# A minibinder for an HxlR-type helix-turn-helix protein

Much of this site is nonpolar helix surface with charged side chains nearby, so a binder has to cover hydrocarbon and aromatic rings without stranding a charge. The target was an HTH hxlR-type domain-containing protein from Ktedonobacterales, and the binder had 75 residues and three helices. All structures and binding effects here came from computation rather than measurement.

Target: METGELFRKIAGSDVWSTRCPSRRLLDLIADKWTMLVIVALADGPRHYSQLKRDVSGISHKMLSQTLQRLEKQCFVTRTVYPTVPPRVEYALTALAQTLLPTLCALIEWAQTHAVEFPMLEEEAK

Starting design: SFSYSLKDLSPEQKALAALIIFKNFFKAMRRAYKKDGLKGVERELKKLRKFIRSFKESFGENPLELAWEVLKRLN

Structure prediction before any mutation:
């Protein structure tokens, strides 16, 4: 199959339609901050402040929004421990852990190539 | 420095990486069209051709073929 024809078939696939449930998941994991937060959780549970430090350049607003989306889609669990003061940890679910090899490889590949790919746009709000 | 072996990923994992990048290129092409018309789209297509070549060199597979095989199974 020629490259042009194959590209058009991919571009025309239902996966890009807002009606497709798979599109919603792809939209989530294709987000720059989502990928970076998932990778930051790769080695185990983290507190909010640890994630804020580990994900360079992320704003408080963006980190909070990203964690809320990940929790809603069952990629992250949020656990509150009854200590004084309360301790909140975020951890990857088993589902999210299956994405790590792909996301880590993609991020590392993008970092080692000088070409700026249109990975994701930063959202202003 | 740490290096993950890109060629050891499964075809499904490579296909997911390819789909993520294609999604972002389609978004970039729509934005470029709004800003600069077809000239903007052509600029993004040049970047995409470089991506396809670079992806094949790094992951050992044609990203268009990987993505299409997965998309066929979803339908």
């Amino acid at each position: 199959m020629e490259t042009g024809e194959l590209f058009r078939k991919i571009a025309g696939s239902d996966v890009w339609s807002t009606r497709c449930p798979s599109r919603r998941l792809l939209d989530l994991i294709a987000d720059k901050w989502t990928m970076l937060v998932i990778v930051a959780l790769a080695d185990g549970p983290r507190h909010y402040s640890q994630l804020k430090r580990d994900v360079s350049g992320i704003s408080h607003k963006m980190l909070s929004q990203t964690l809320q989306r990940l929790e809603k889609q069952c990629f992250v669990t949020r656990t509150v421990y009854p200590t004084v003061p309360p301790r909140v940890e975020y951890a990857l679910t088993a589902l999210a852990q299956t994405l790590l090899p792909t996301l880590c490889a993609l991020i590392e590949w993008a970092q080692t190539h000088a070409v700026e790919f249109p990975m994701l746009e930063e959202e202003a709000k | 420095s740490f290096s993950y072996s890109l060629k050891d990923l499964s075809p499904e994992q490579k296909a997911l990486a390819a789909l993520i990048i294609f999604k972002n290129f389609f978004k970039a092409m729509r934005r470029a069209y709004k800003k600069d018309g077809l000239k903007g789209v052509e600029r993004e297509l040049k970047k995409l051709r470089k991506f396809i070549r670079s992806f094949k060199e790094s992951f050992g597979e044609n990203p268009l073929e990987l993505a299409w095989e997965v998309l066929k199974r979803l339908n």

Each step mutated the working design, the best one so far. Mutated positions belong to the binder, and the residues they touch belong to the target.

## The N-terminal loop and helical contacts

Step 1 combined Y4R, L19F and W68I. Tyr4 had rested on Pro101, Leu19 on Trp16 and Leu26, and Trp68 on Leu6, Lys9 and Ile10. The predicted effect was strongly negative. No reliable pose emerged, perhaps because three separate patches were disturbed at once.

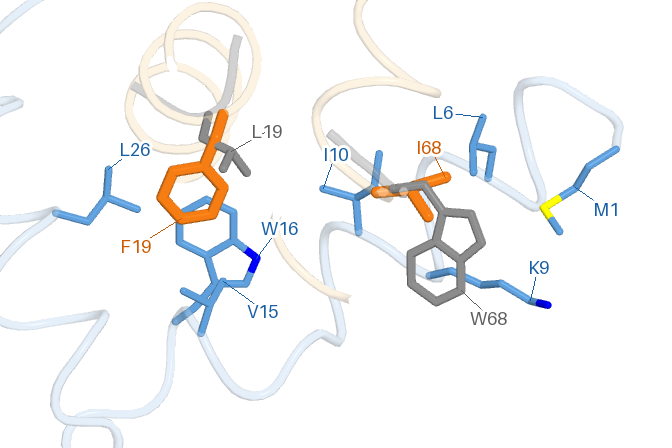
W68I and L19F with target Leu6, Ile10, Trp16 and Leu26; old side chains are gray, new ones orange and target residues blue. The close-ups each come from a single predicted structure, whose polar contacts are dashed; a bond that most other predictions lack is treated as absent in the text.

In step 2, L9Y and L48A replaced leucines lying against Pro101 and Phe7, respectively. The variant came out far behind in the prediction. It could not be placed with confidence; tyrosine may have crowded the loop, or alanine left a gap.

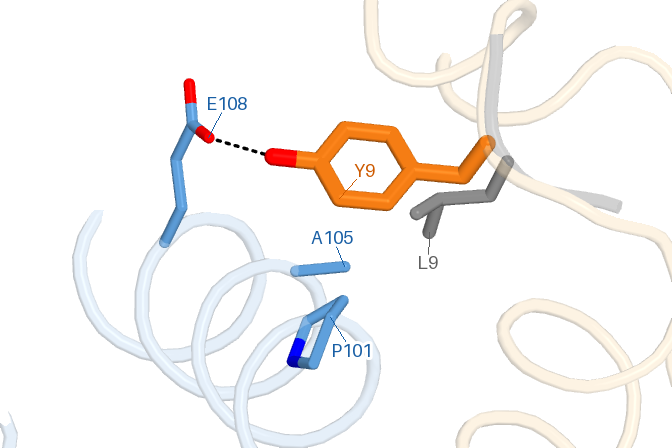
L9Y with target Pro101, Ala105 and Glu108.

Step 3 made F26E and F51M. Phe26 had covered Phe7, Ile10, Ala11 and Trp16, while Phe51 met Trp109. The pair was predicted to be advantageous and entered the working design. Glu26 only grazed Phe7, Met51 stayed on Trp109, and binder Ser54 gained a hydrogen bond to that tryptophan. Flexible methionine may have fitted better there, although neither mutation was tested alone.

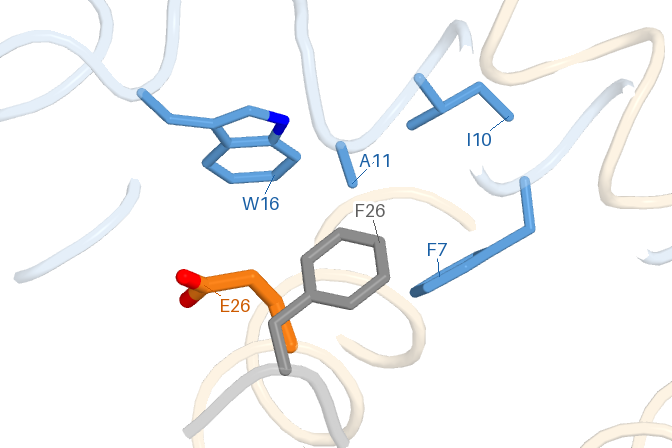
F26E with target Phe7, Ile10, Ala11 and Trp16.

## Around target Trp109

Step 4 paired L16F, at a leucine touching Ile29 and Thr102, with M51F, which restored the ring beside Trp109. This was predicted to be highly damaging. Phe16 turned to Leu25 and Leu26. Phe51 still reached Trp109, but binder Ile21 lost its contact with that residue and binder Ser54 its hydrogen bond, suggesting that the added bulk upset the fit.

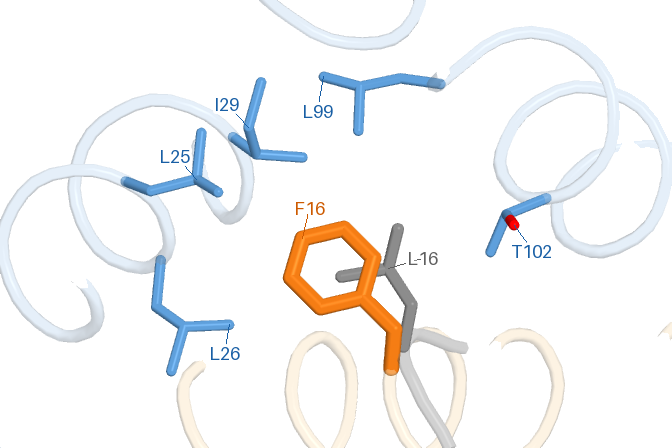
L16F with target Leu25, Leu26, Ile29 and Thr102.

M51E and F55Q, in step 5, altered Met51 and Phe55, both packed against Trp109. The prediction put the variant far behind. There was no dependable pose, plausibly because polar groups made poor cover for the indole ring.

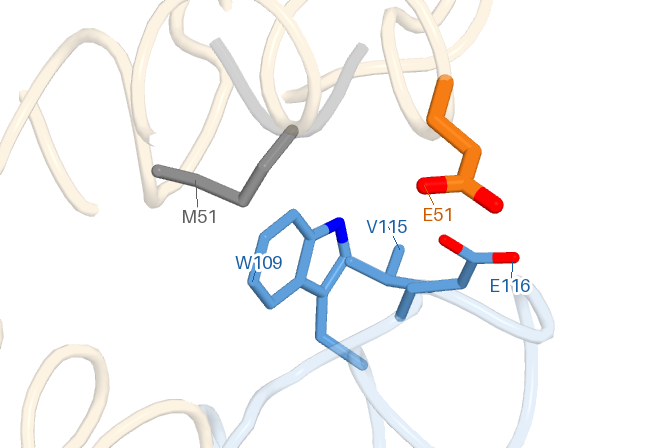
M51E with target Trp109, Val115 and Glu116.

## The chain ends and helix faces

Step 6 introduced S3K, L9E and L74D. Ser3 had brushed Glu108, Leu9 had lain on Pro101 and Ala105, and Leu74 had skimmed Val15 and Ser22. The effect was predicted to be sharply negative. The binding mode became uncertain, possibly from the cost of putting carboxylates against nonpolar surface.

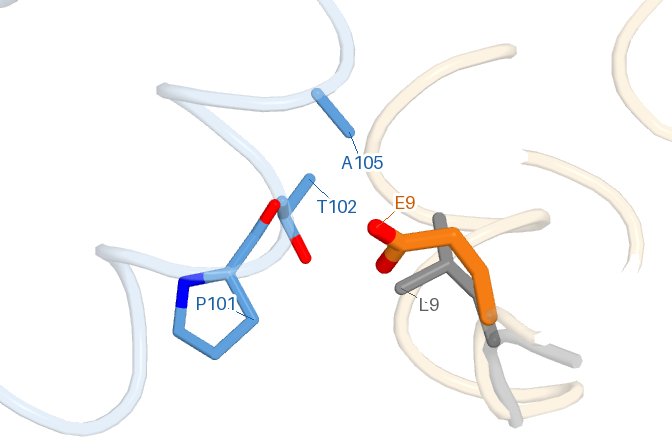
L9E with target Pro101, Thr102 and Ala105.

Step 7 brought S54D, F55K and L64M. Ser54 had hydrogen-bonded to Trp109, Phe55 had packed against it, and Leu64 had touched Thr3, Leu6 and Phe7. Together they were predicted to be damaging. The binder shifted, with Lys55 still on Trp109 but Asp54 and Met64 lacking stable partners. Charges beside the indole may have been responsible.

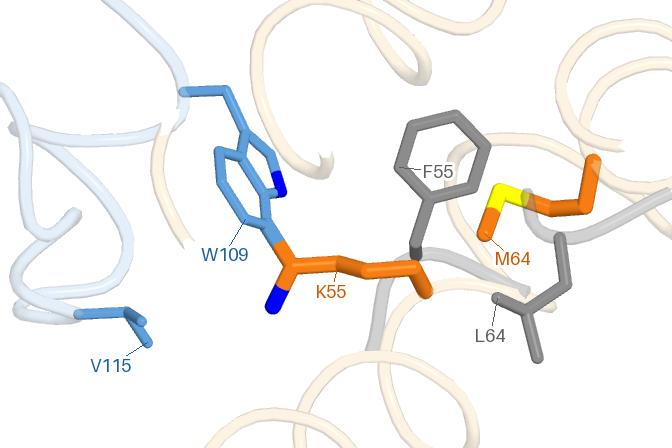
L64M and F55K, with target Trp109 and Val115.

Step 8 comprised I20K, K23E and L48Y. Ile20 had sat against Ala30, Met35 and Leu106, and Leu48 against Phe7. Lys23 had touched Trp16, Leu26 and Ala30 and formed a salt bridge with Asp27, close to the target's like-charged Arg23. The variant fell far behind in the prediction. No pose was credible; lysine in a nonpolar patch and glutamate facing Asp27 were both likely liabilities.

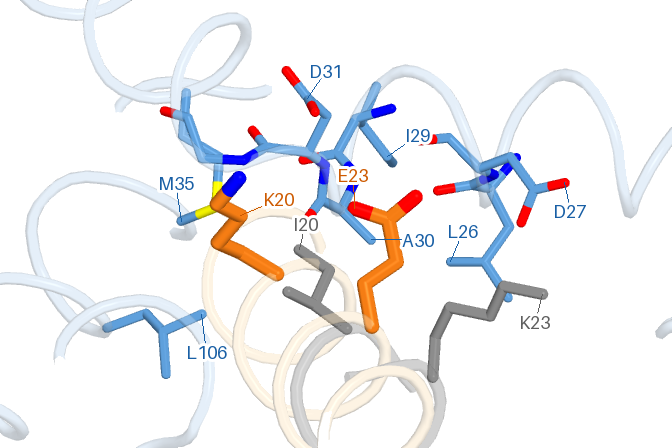
I20K and K23E with target Asp27, Ala30, Met35 and Leu106.

In step 9, F2Y and L6P changed the loop, where Phe2 had contacted Cys104, and Leu6 had contacted Ala105 and Trp109. The predicted effect was positive, and both were carried forward. Tyr2 remained on Cys104, Pro6 only brushed Ala105, and binder Leu9 gained Thr102. Proline may have stiffened the loop in a useful shape, though its contribution was not isolated.

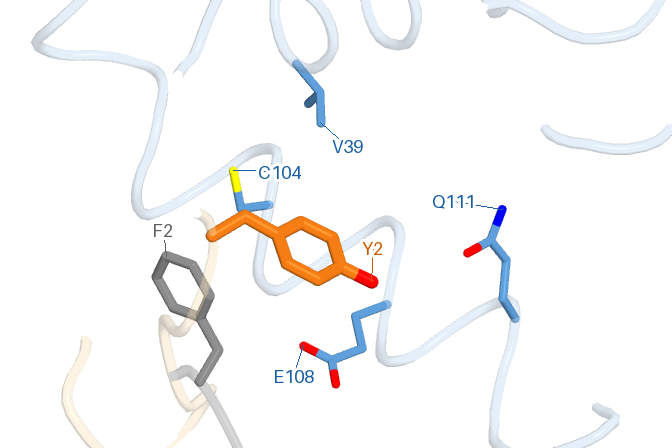
F2Y with target Val39, Cys104, Glu108 and Gln111.

## Helix 1 and its neighbors

Step 10 joined L9M, I20T and K23Y. Leu9 had met Pro101, Thr102 and Ala105; Ile20 had met Ala30, Met35 and Leu106; and Lys23 had touched Trp16 and Ala30 while pairing with Asp27. The set was predicted to be severely damaging. It gave no trustworthy pose, consistent with losing both the salt bridge and nonpolar bulk.

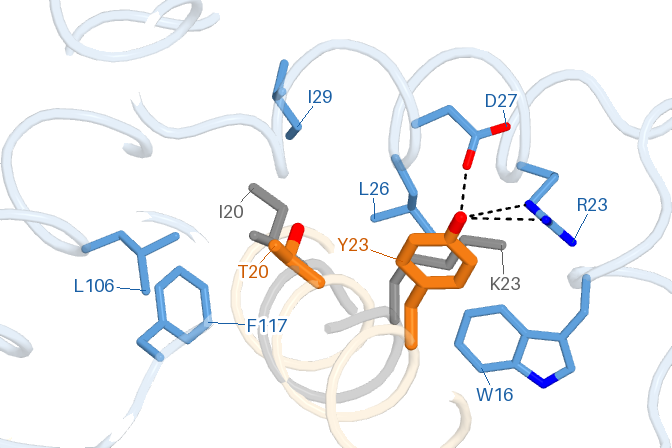
K23Y and I20T with target Trp16, Asp27, Ile29 and Leu106.

L16V, I21T and R31T made up step 11. Leu16 had touched Thr102, Ile21 had reached Leu106, Trp109 and Phe117, and Arg31 had had no regular partner. This design came out behind in the prediction. Val16 kept its contact and Thr31 made none, while Thr21 retained only Phe117, probably too small and polar for that space.

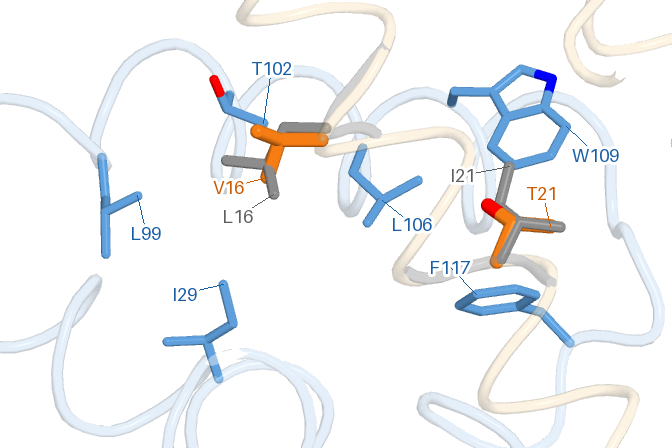
I21T and L16V with target Thr102, Leu106, Trp109 and Phe117.

Step 12 applied I21Y to the same isoleucine, along with A28L at an alanine facing Pro118. The predicted effect was negative. Leu28 stayed on Pro118, but Tyr21 held only Trp109. Binder Met51 and Ser58 lost their packing and hydrogen bond, respectively, with that tryptophan, so the ring may have displaced them.

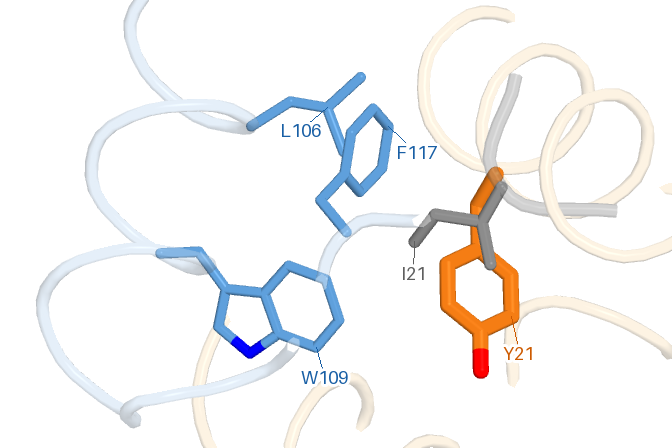
I21Y with target Leu106, Trp109 and Phe117.

## Helices 2 and 3 and the salt bridge

In step 13, F59Y changed a ring lying on Trp109, and A67I enlarged an alanine that scarcely reached Ile10. The pair was predicted to be tolerated, with essentially no change, and was not kept. Tyr59 stayed on Trp109 and Ile67 packed against Ile10, a gain perhaps offset by binder Leu9 leaving Thr102 and binder Leu64 leaving Thr3.

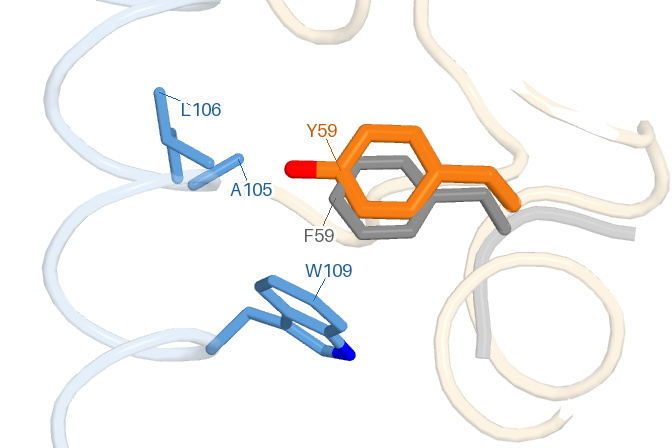
F59Y with target Ala105, Leu106 and Trp109.

Step 14 combined K23R, F59Y and L64R. Lys23 had paired with Asp27 and touched Trp16 and Ala30, Phe59 had rested on Trp109, and Leu64 on Thr3 and Leu6. The variant came out ahead in the prediction and became the working design. Binder Arg23 and Tyr59 preserved those contacts, while Arg64 had no lasting partner. Guanidinium may have paired better with Asp27, but the contacts did not explain the gain.

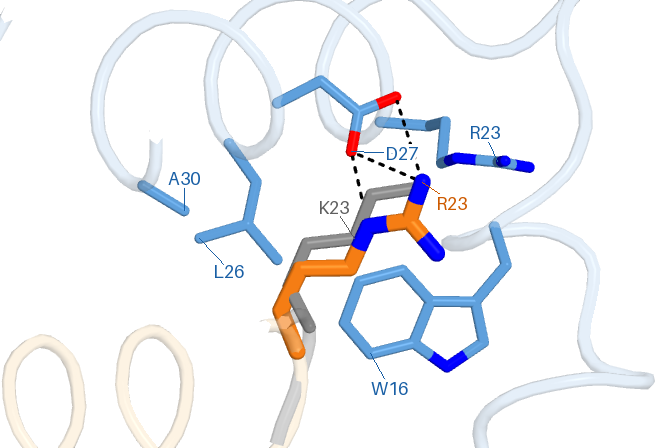
K23R with target Trp16, Arg23, Asp27 and Ala30.

## The aromatic contacts and loop

Step 15 made Y4K and F25W. Tyr4 had covered Pro101 and Cys104, and Phe25 had covered Phe117 and Pro118. The mutations were predicted to be damaging. Lys4 merely skimmed Pro101 and Ala105, and Trp25 met Phe7 instead. A new salt bridge from binder Lys47 to target Glu116 apparently could not repay the lost packing.

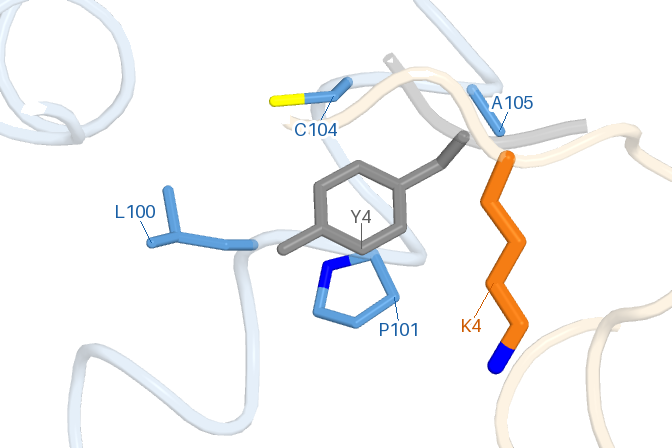
Y4K with target Leu100, Pro101, Cys104 and Ala105.

Of L48K, F55V and R64F in step 16, only F55V replaced a steady contact, that with Trp109. The prediction left this variant far behind. The pose moved: Val55 still touched Trp109, Lys48 grazed Pro118 and Phe64 found no partner. Binder Ile21 lost Trp109 and binder Phe25 lost Phe117, perhaps because the smaller valine loosened that cluster.

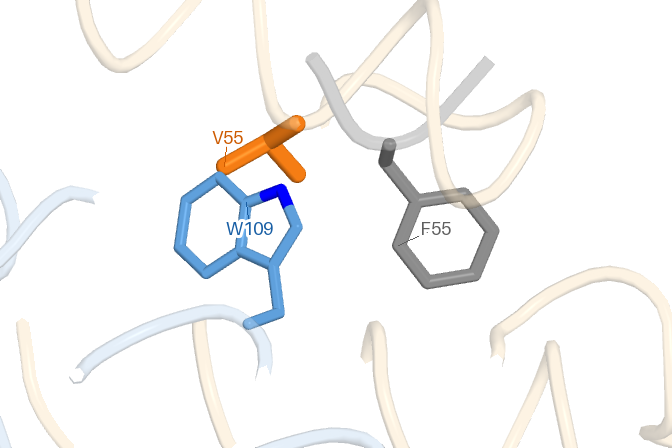
F55V with target Trp109.

Step 17 paired L9F with N75R, where Leu9 had lain on Pro101 and Asn75 had lightly touched Ser13. The predicted effect was strongly negative. No convincing pose remained. Every replacement of Leu9 had ended this way, suggesting a need for leucine's shape, although other mutations always accompanied it.

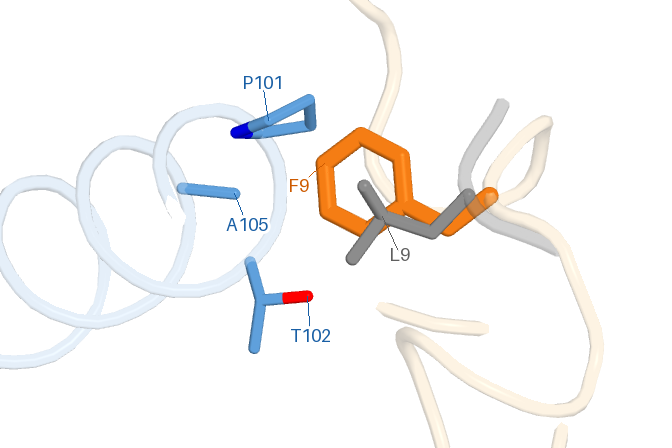
L9F with target Pro101, Thr102 and Ala105.

## The whole interface

The best design came from step 14 and carried F2Y, L6P, K23R, F26E, F51M, F59Y and L64R. It was far ahead of the start in the prediction, with a confidently modelled interface.

Final design: SYSYSPKDLSPEQKALAALIIFRNFEKAMRRAYKKDGLKGVERELKKLRKMIRSFKESYGENPRELAWEVLKRLN

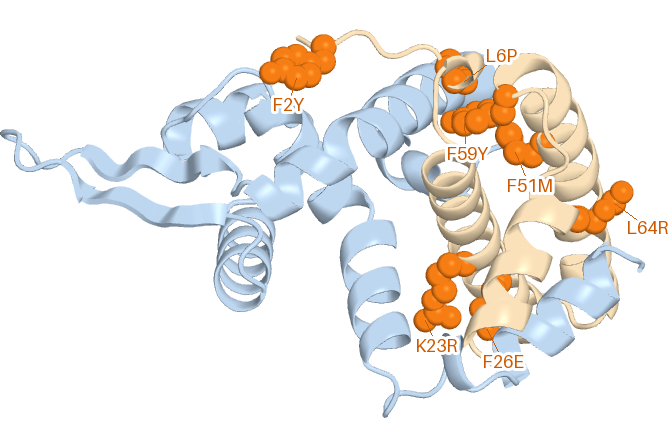
The final complex, with the target pale blue, the binder pale orange and side chains that differ from the start as orange spheres.

The predictions favored largely nonpolar cover for target Trp109 from binder Ile21, Met51, Phe55 and an aromatic residue at 59, with small serines at 54 and 58, the latter hydrogen-bonded to it. On helix 1, they favored aliphatic Leu16 and Ile20 against target Thr102 and Leu106, respectively, Phe25 on target Phe117 and Pro118, and a positive charge at 23 facing target Asp27. In the loop, binder Tyr4 and Leu9 covered target Pro101, while Tyr2 hydrogen-bonded to the backbone of target Ala42. Binder positions 6, 26 and 64 could give up their packing.

Because mutations came in groups, each preference is an inference. The predictions argued against new charges at binder positions 4, 9, 20, 51, 54 and 55, rings at 9, 16 and 21, smaller side chains at 20, 21 and 55, and losing the positive charge at 23.